# A minibinder for an Aquirufa hydrolase domain, substitution by substitution

We begin with a 64-residue minibinder that rests a strand and two helices against its target, a 3-keto-disaccharide hydrolase domain-containing protein from Aquirufa.

Here is the target: MFMKKIVLTVMIGLLACNLGFSQKGKWVELFDGKTLDGWKASERPESFRVEDGNLVVEGQRAHLYYDGAFNNHDFKDFEVQARIMTFPGANSGLYVHTDFLPGDWPKQGYEIQVNNSHTDWRRSASLYNVVDCAEVYVKDNEWYDMLVTVKGNRIVTKINGITVVDYTQPASPLRNKGQELRLIKNGTIAIQAHDPKSKVMYKSIKVRLL

And here is the starting design: MKRRIKVIDPVLASQFFDELLAKLLAASDGSEEGKEKAYEKFLDIIEEEAESGGPNSSAIQLVR

Folding the sequences together gives this model.
């Protein structure tokens, strides 16, 4: 009786997992801390490495796209949380609702800025060239958590629980030339390597479906 | 919490604010302290623009 109940419970649990039941509300780590499995570099894969449990971003322009199996790397209403450290003068970015583009700056989606002391005044948690924050919330050489919530037509960015941007996309959004696809839609996420003087580390990159 | 400045017009930002900071940085002595002073002056000018209703004030939101 007891062993039969345990076996049935385990089998039901395994079948539920194998049938791909929804994982809404659960955090899923997209970076395993050891490899870049499930990630695809747009170019220059040497700009991305794993060191001491961190994704280290340091090198020439490149973007590392999530292309793994979770939700078929296609997110709509979701959150992403990244634990980030910037080194002095560094520029990076976390893209949402983007699509793989070889060899260029991403054309689709929103770039959530990572920048605490670079010469660009657009600071961390800005929606880059949409709604830009001109002040820093954290210093270089300090770990912080960035949370990005995308639901419906709304994007909210937070640093360490503090709301930085709360934006609702209008019907006819104002965009710079060449940035007209900075729009809410669906897609994957990506991590930017900006230039060799821009070293940034990501300790965690996790998502949850909403 | 000092000042919370949001720039909500990316076209005006590219035309005016990028150049403003570049000019302030070029006039600095290039030290880390000089760059910090240039950035604080950049923020002061943006805030004054928003408060005075200057030509670029529509690009700026001051968050209380």

The binder's strand pairs with the target's backbone at Asp132 and Ala134. Its helices gather around the target's Trp121, in a loop, and the first helix also reaches target residues Leu174 and Asn176. Every structure and outcome here is a computed prediction, untested by experiment. We compare each variant with the current lead, initially this design.

## D18T and F42Y

The D18T, F42Y variant is predicted to be a much weaker binder than the current lead. In the lead, binder Asp18 hydrogen-bonds to target Trp121 and forms a salt bridge with Arg122, while binder Phe42 lies against that tryptophan. The variant cannot be placed reliably. Threonine lacks the charge and tyrosine adds a hydroxyl; either could be responsible.

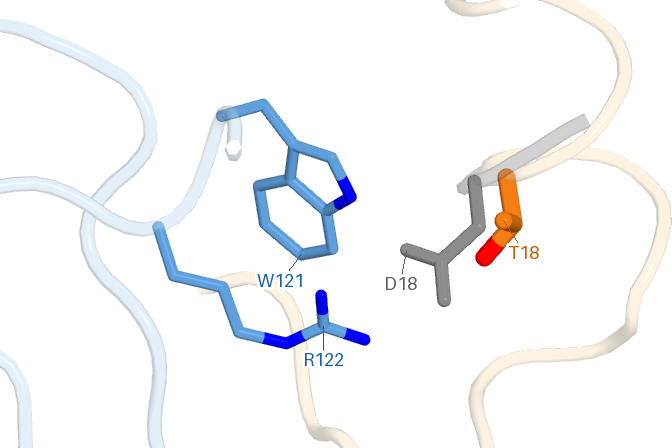
D18T, overlaid on the earlier pose, with the old side chain gray, the new one orange, and target Trp121 and Arg122 blue. Dashes in these pictures mark polar contacts in a single prediction; some don't hold up in repeat predictions, and the text doesn't count them.

## L25V

Computed for L25V: weaker binding to the target. Leu25, on the binder's first helix, touches target Thr119, whereas valine makes no lasting contact. The shorter side chain probably cannot reach.

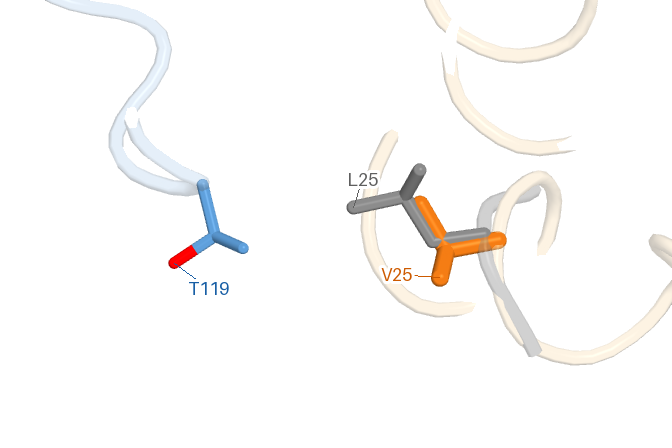
L25V beside target Thr119.

## I8L and D18H

The thing to know about I8L with D18H is that it greatly weakens the predicted interaction. Binder Ile8, in a loop, only grazes target Val130 and Val131, while histidine at 18 gives up the negative charge facing target Arg122. No dependable pose emerges, and we cannot separate the two effects.

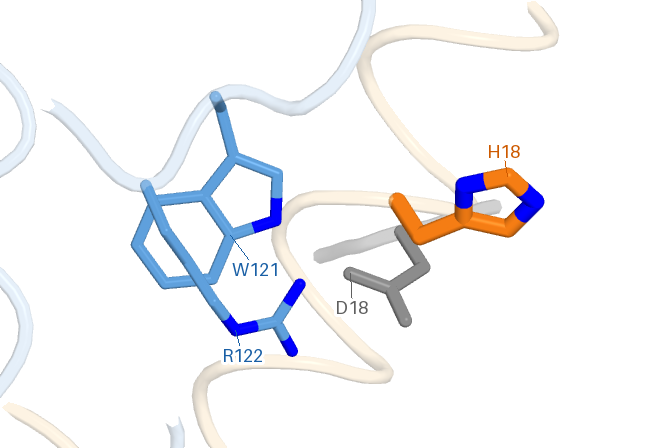
D18H, overlaid on the earlier pose, near target Trp121 and Arg122.

## L25N and F42E

Our predicted binding verdict for L25N with F42E: much worsened. Hydrophobic side chains that met target Thr119 and Trp121 become polar, and the binder's placement turns uncertain. Burying glutamate's charge beside the tryptophan would plausibly be costly.

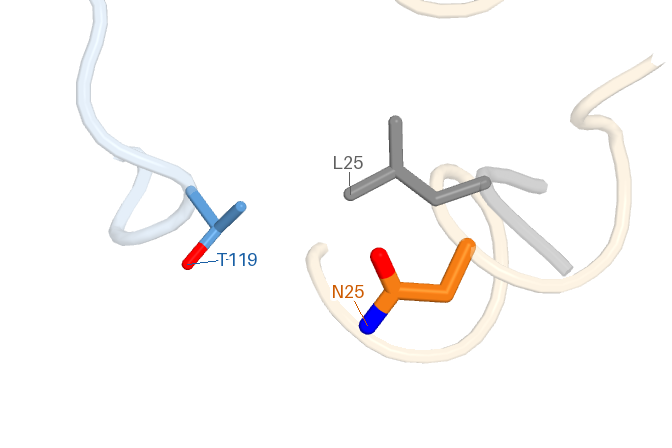
L25N, overlaid on the earlier pose, beside target Thr119.

## K6R and L12K

K6R with L12K is expected to leave the binder holding the target more tightly. Lys6, on the binder's strand, touches target Cys133 and hydrogen-bonds to the backbone of Val164. Arginine keeps those contacts and adds packing against target Val131 and Val164, a salt bridge with Glu135 and a hydrogen bond to Tyr137. Nearby, binder Arg4 and Ile5 gain hydrogen bonds to target Thr163 and Glu135, respectively.

Arginine's broad guanidinium group can serve several partners, which may explain the gain. Binder position 12 makes no stable contact before or after, but we cannot exclude a contribution. Both substitutions go forward.

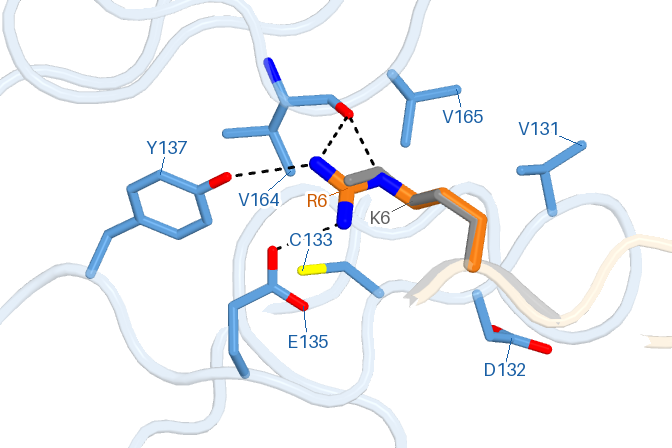
K6R among target Val131, Cys133, Glu135, Tyr137 and Val164.

## S14D and D18Y

The S14D, D18Y variant is modelled as a much weaker binder than the current lead, with no trustworthy pose. Binder Ser14 lightly brushes target Trp121, Arg122, Asn129 and Asn176. An aspartate there apparently does not make up for the one lost at 18, where tyrosine may also crowd the target's loop.

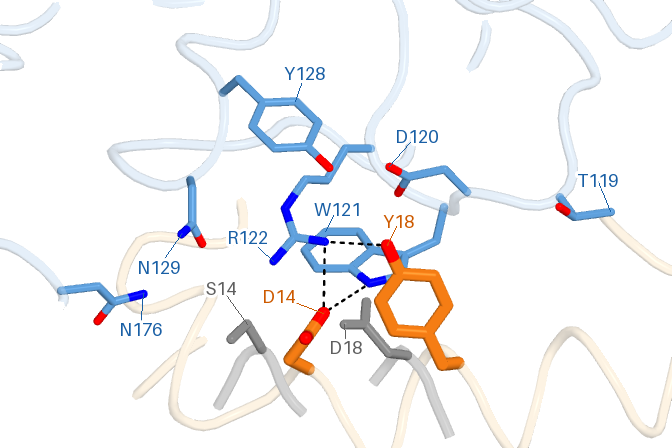
S14D and D18Y near target Trp121, Arg122, Asn129 and Asn176.

## V11L and D18N

Computed for V11L with D18N: much weaker binding. Binder Asn18 keeps the hydrogen bond to target Trp121 but, being neutral, loses the salt bridge with Arg122. Binder Val11 nestles against target Leu174, Arg175 and Asn176, while leucine touches only Asn176. Further off, despite some new packing, the binder's strand loses its bonds to target Glu135, suggesting that the disturbance spreads.

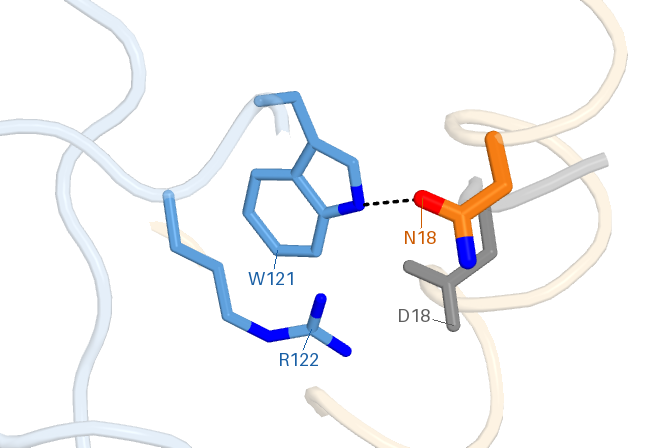
D18N beside target Trp121 and Arg122.

## I45L

The thing to know about I45L is that it sharply weakens the modelled interaction. Neither side chain at this position in the binder's second helix steadily touches the target. Binder Arg6 slips off target Val131, and binder Arg4 gains packing against target Tyr137. These small shifts do not explain so large a loss.

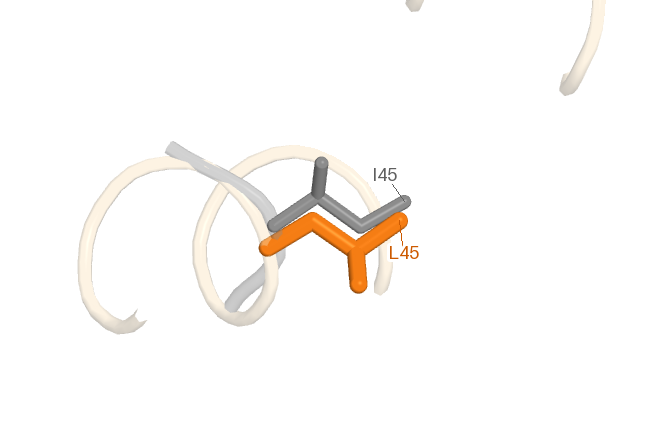
I45L, with no target residue close enough to draw.

## P10F and L25A

The predicted verdict on P10F with L25A: binding is far worse. Binder Pro10, early in the first helix, fits against target Asn129 and Val130. The variant has no reliable placement. Phenylalanine may be too bulky there, and alanine at 25 is probably too short to reach target Thr119.

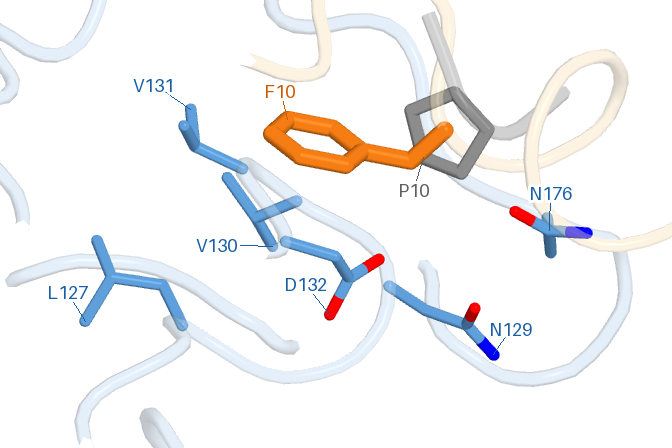
P10F, overlaid on the earlier pose, near target Asn129 and Val130.

## F42I and L43I

F42I with L43I is expected to leave the binder attached much less tightly. In the lead's second helix, Phe42 meets target Trp121 and Leu43 meets target Ala134. With the isoleucines, no convincing pose appears. Losing the aromatic ring and branching closer to the backbone could both spoil the fit.

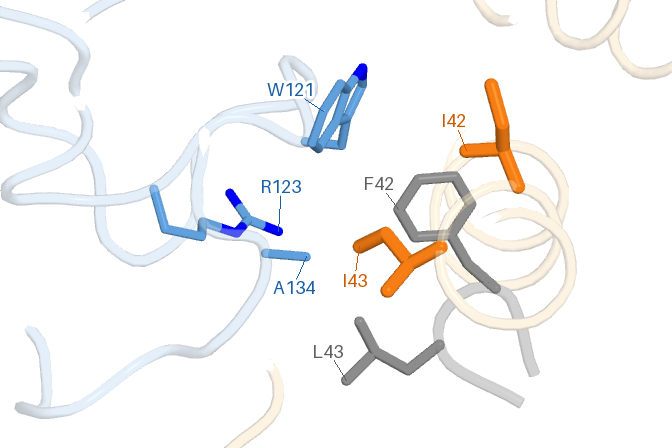
F42I and L43I near target Trp121, Arg123 and Ala134.

## R6M and I46W

With R6M and I46W included, the binder is predicted to fall far short of the current lead. Binder Ile46 only skims target Ala134, and tryptophan settles against both Ala134 and Trp121. But methionine at binder position 6 retains only the contact with target Cys133, losing arginine's salt bridge and hydrogen bonds. That loss may outweigh the new packing, or the tryptophan may bring its own strain.

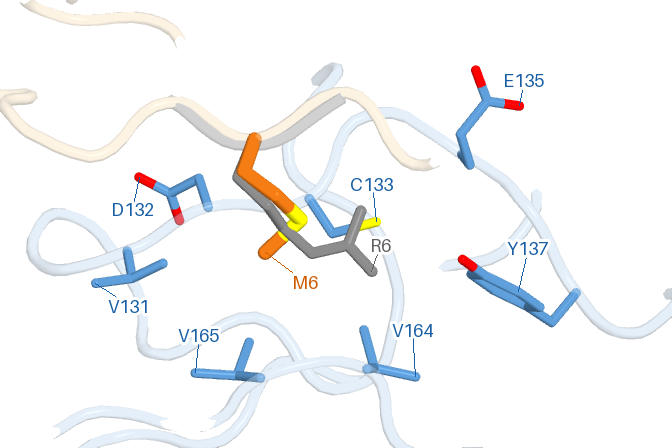
R6M among target Val131, Cys133, Glu135, Tyr137 and Val164.

## D18S and F42Y

The D18S, F42Y variant is predicted to be a far weaker binder than the current lead, and its position is unresolved. Serine cannot form the salt bridge with target Arg122. However, tyrosine again comes along at binder position 42, so the cause remains ambiguous.

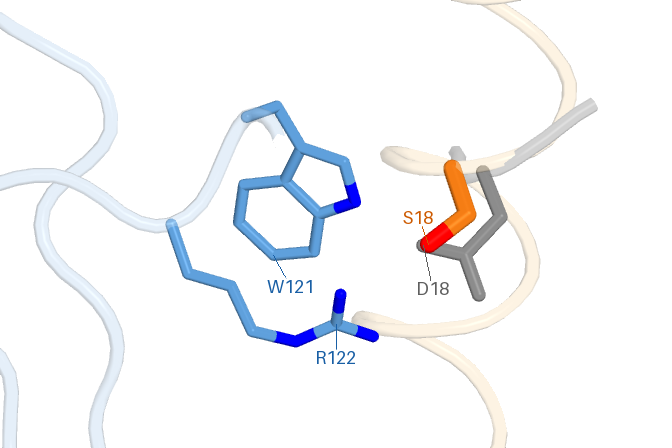
D18S, overlaid on the earlier pose, beside target Trp121 and Arg122.

## V7F and P10L

Computed for V7F with P10L: far weaker binding. Binder Val7 touches target Trp121 and pairs its backbone with Asp132, while binder Pro10 rests on target Asn129 and Val130. We get no dependable pose, perhaps because larger side chains push this segment away.

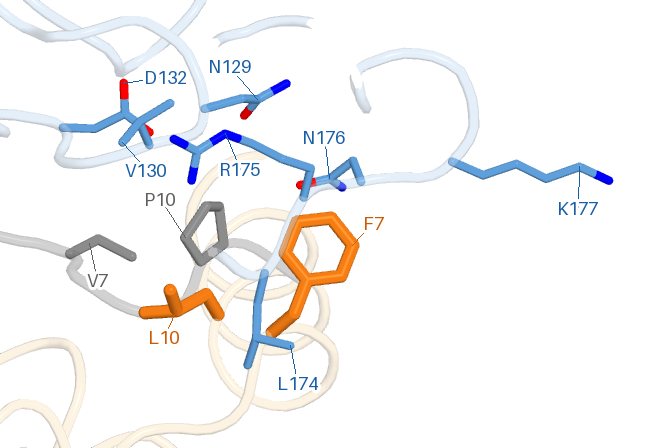
V7F and P10L, overlaid on the earlier pose, near target Asn129, Val130 and Asp132.

## N56Y

The thing to know about N56Y is that it strengthens the predicted interaction. Position 56 lies in a binder loop, and neither asparagine nor tyrosine keeps in touch with the target, so the contacts offer no explanation. Tyr56 joins the current lead.

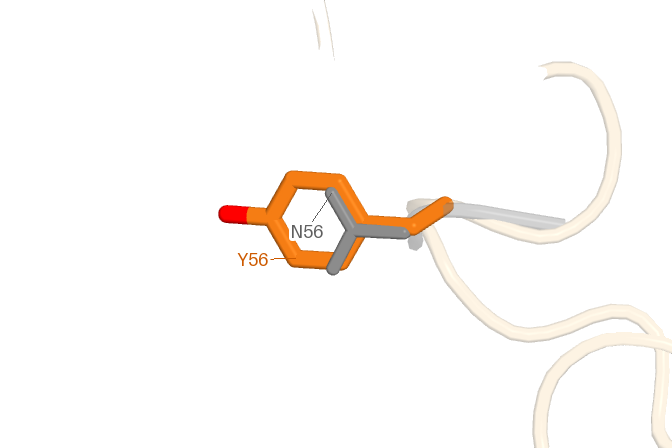
N56Y, with no target residue close enough to draw.

## L21Q and E51K

Our predicted binding verdict for L21Q with E51K: improved. In the binder's first helix, Gln21 lies against target Trp121 as leucine did, so this spot appears to accept a polar side chain. Position 51, in the second helix, makes no persistent target contact with either charge. Binder Ser14 gains a hydrogen bond to target Asn176, which may help, though we cannot assign it to either substitution. Both are kept.

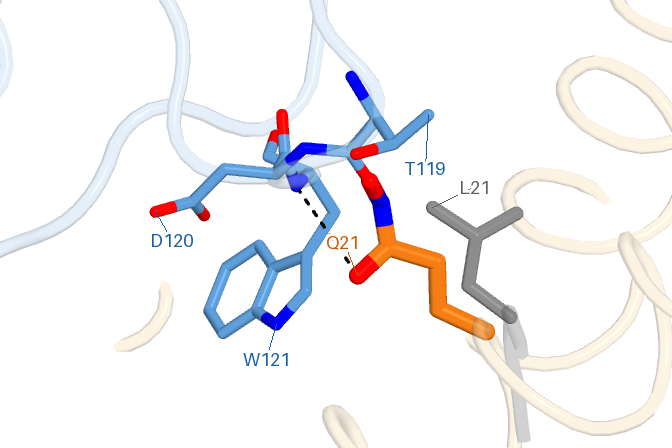
L21Q beside target Thr119, Asp120 and Trp121.

## K6R, L12K, L21Q, E51K and N56Y together

These substitutions give our best design, predicted to bind much more strongly than the start, with a confidently modelled interface.

Here is its sequence: MKRRIRVIDPVKASQFFDELQAKLLAASDGSEEGKEKAYEKFLDIIEEEAKSGGPYSSAIQLVR

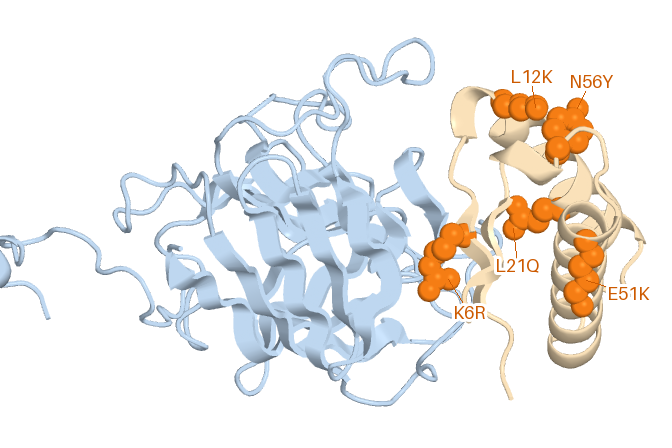
The final complex, with the target pale blue, the binder pale orange and the substituted side chains as orange spheres.

So what does this target want? The predictions favor a binder strand whose Ile5 and Val7 pair with the target's backbone, with arginine at 6 reaching target Glu135 and Tyr137. They favor surrounding target Trp121 with the binder's aromatic Phe17, Tyr39 and Phe42, helped by Val7 and by glutamine or leucine at 21. They also favor aspartate at binder position 18, facing target Arg122, compact Pro10 and Val11, and leucines at 25 and 43 to meet target Thr119 and Ala134.

The predictions argue against removing the binder's charges at 6 and 18, enlarging 7, 10 or 11, or replacing Phe42, although that evidence comes from paired substitutions. Single substitutions warn against shortening Leu25 and against leucine at 45, where even a residue with no steady target contact matters to predicted binding.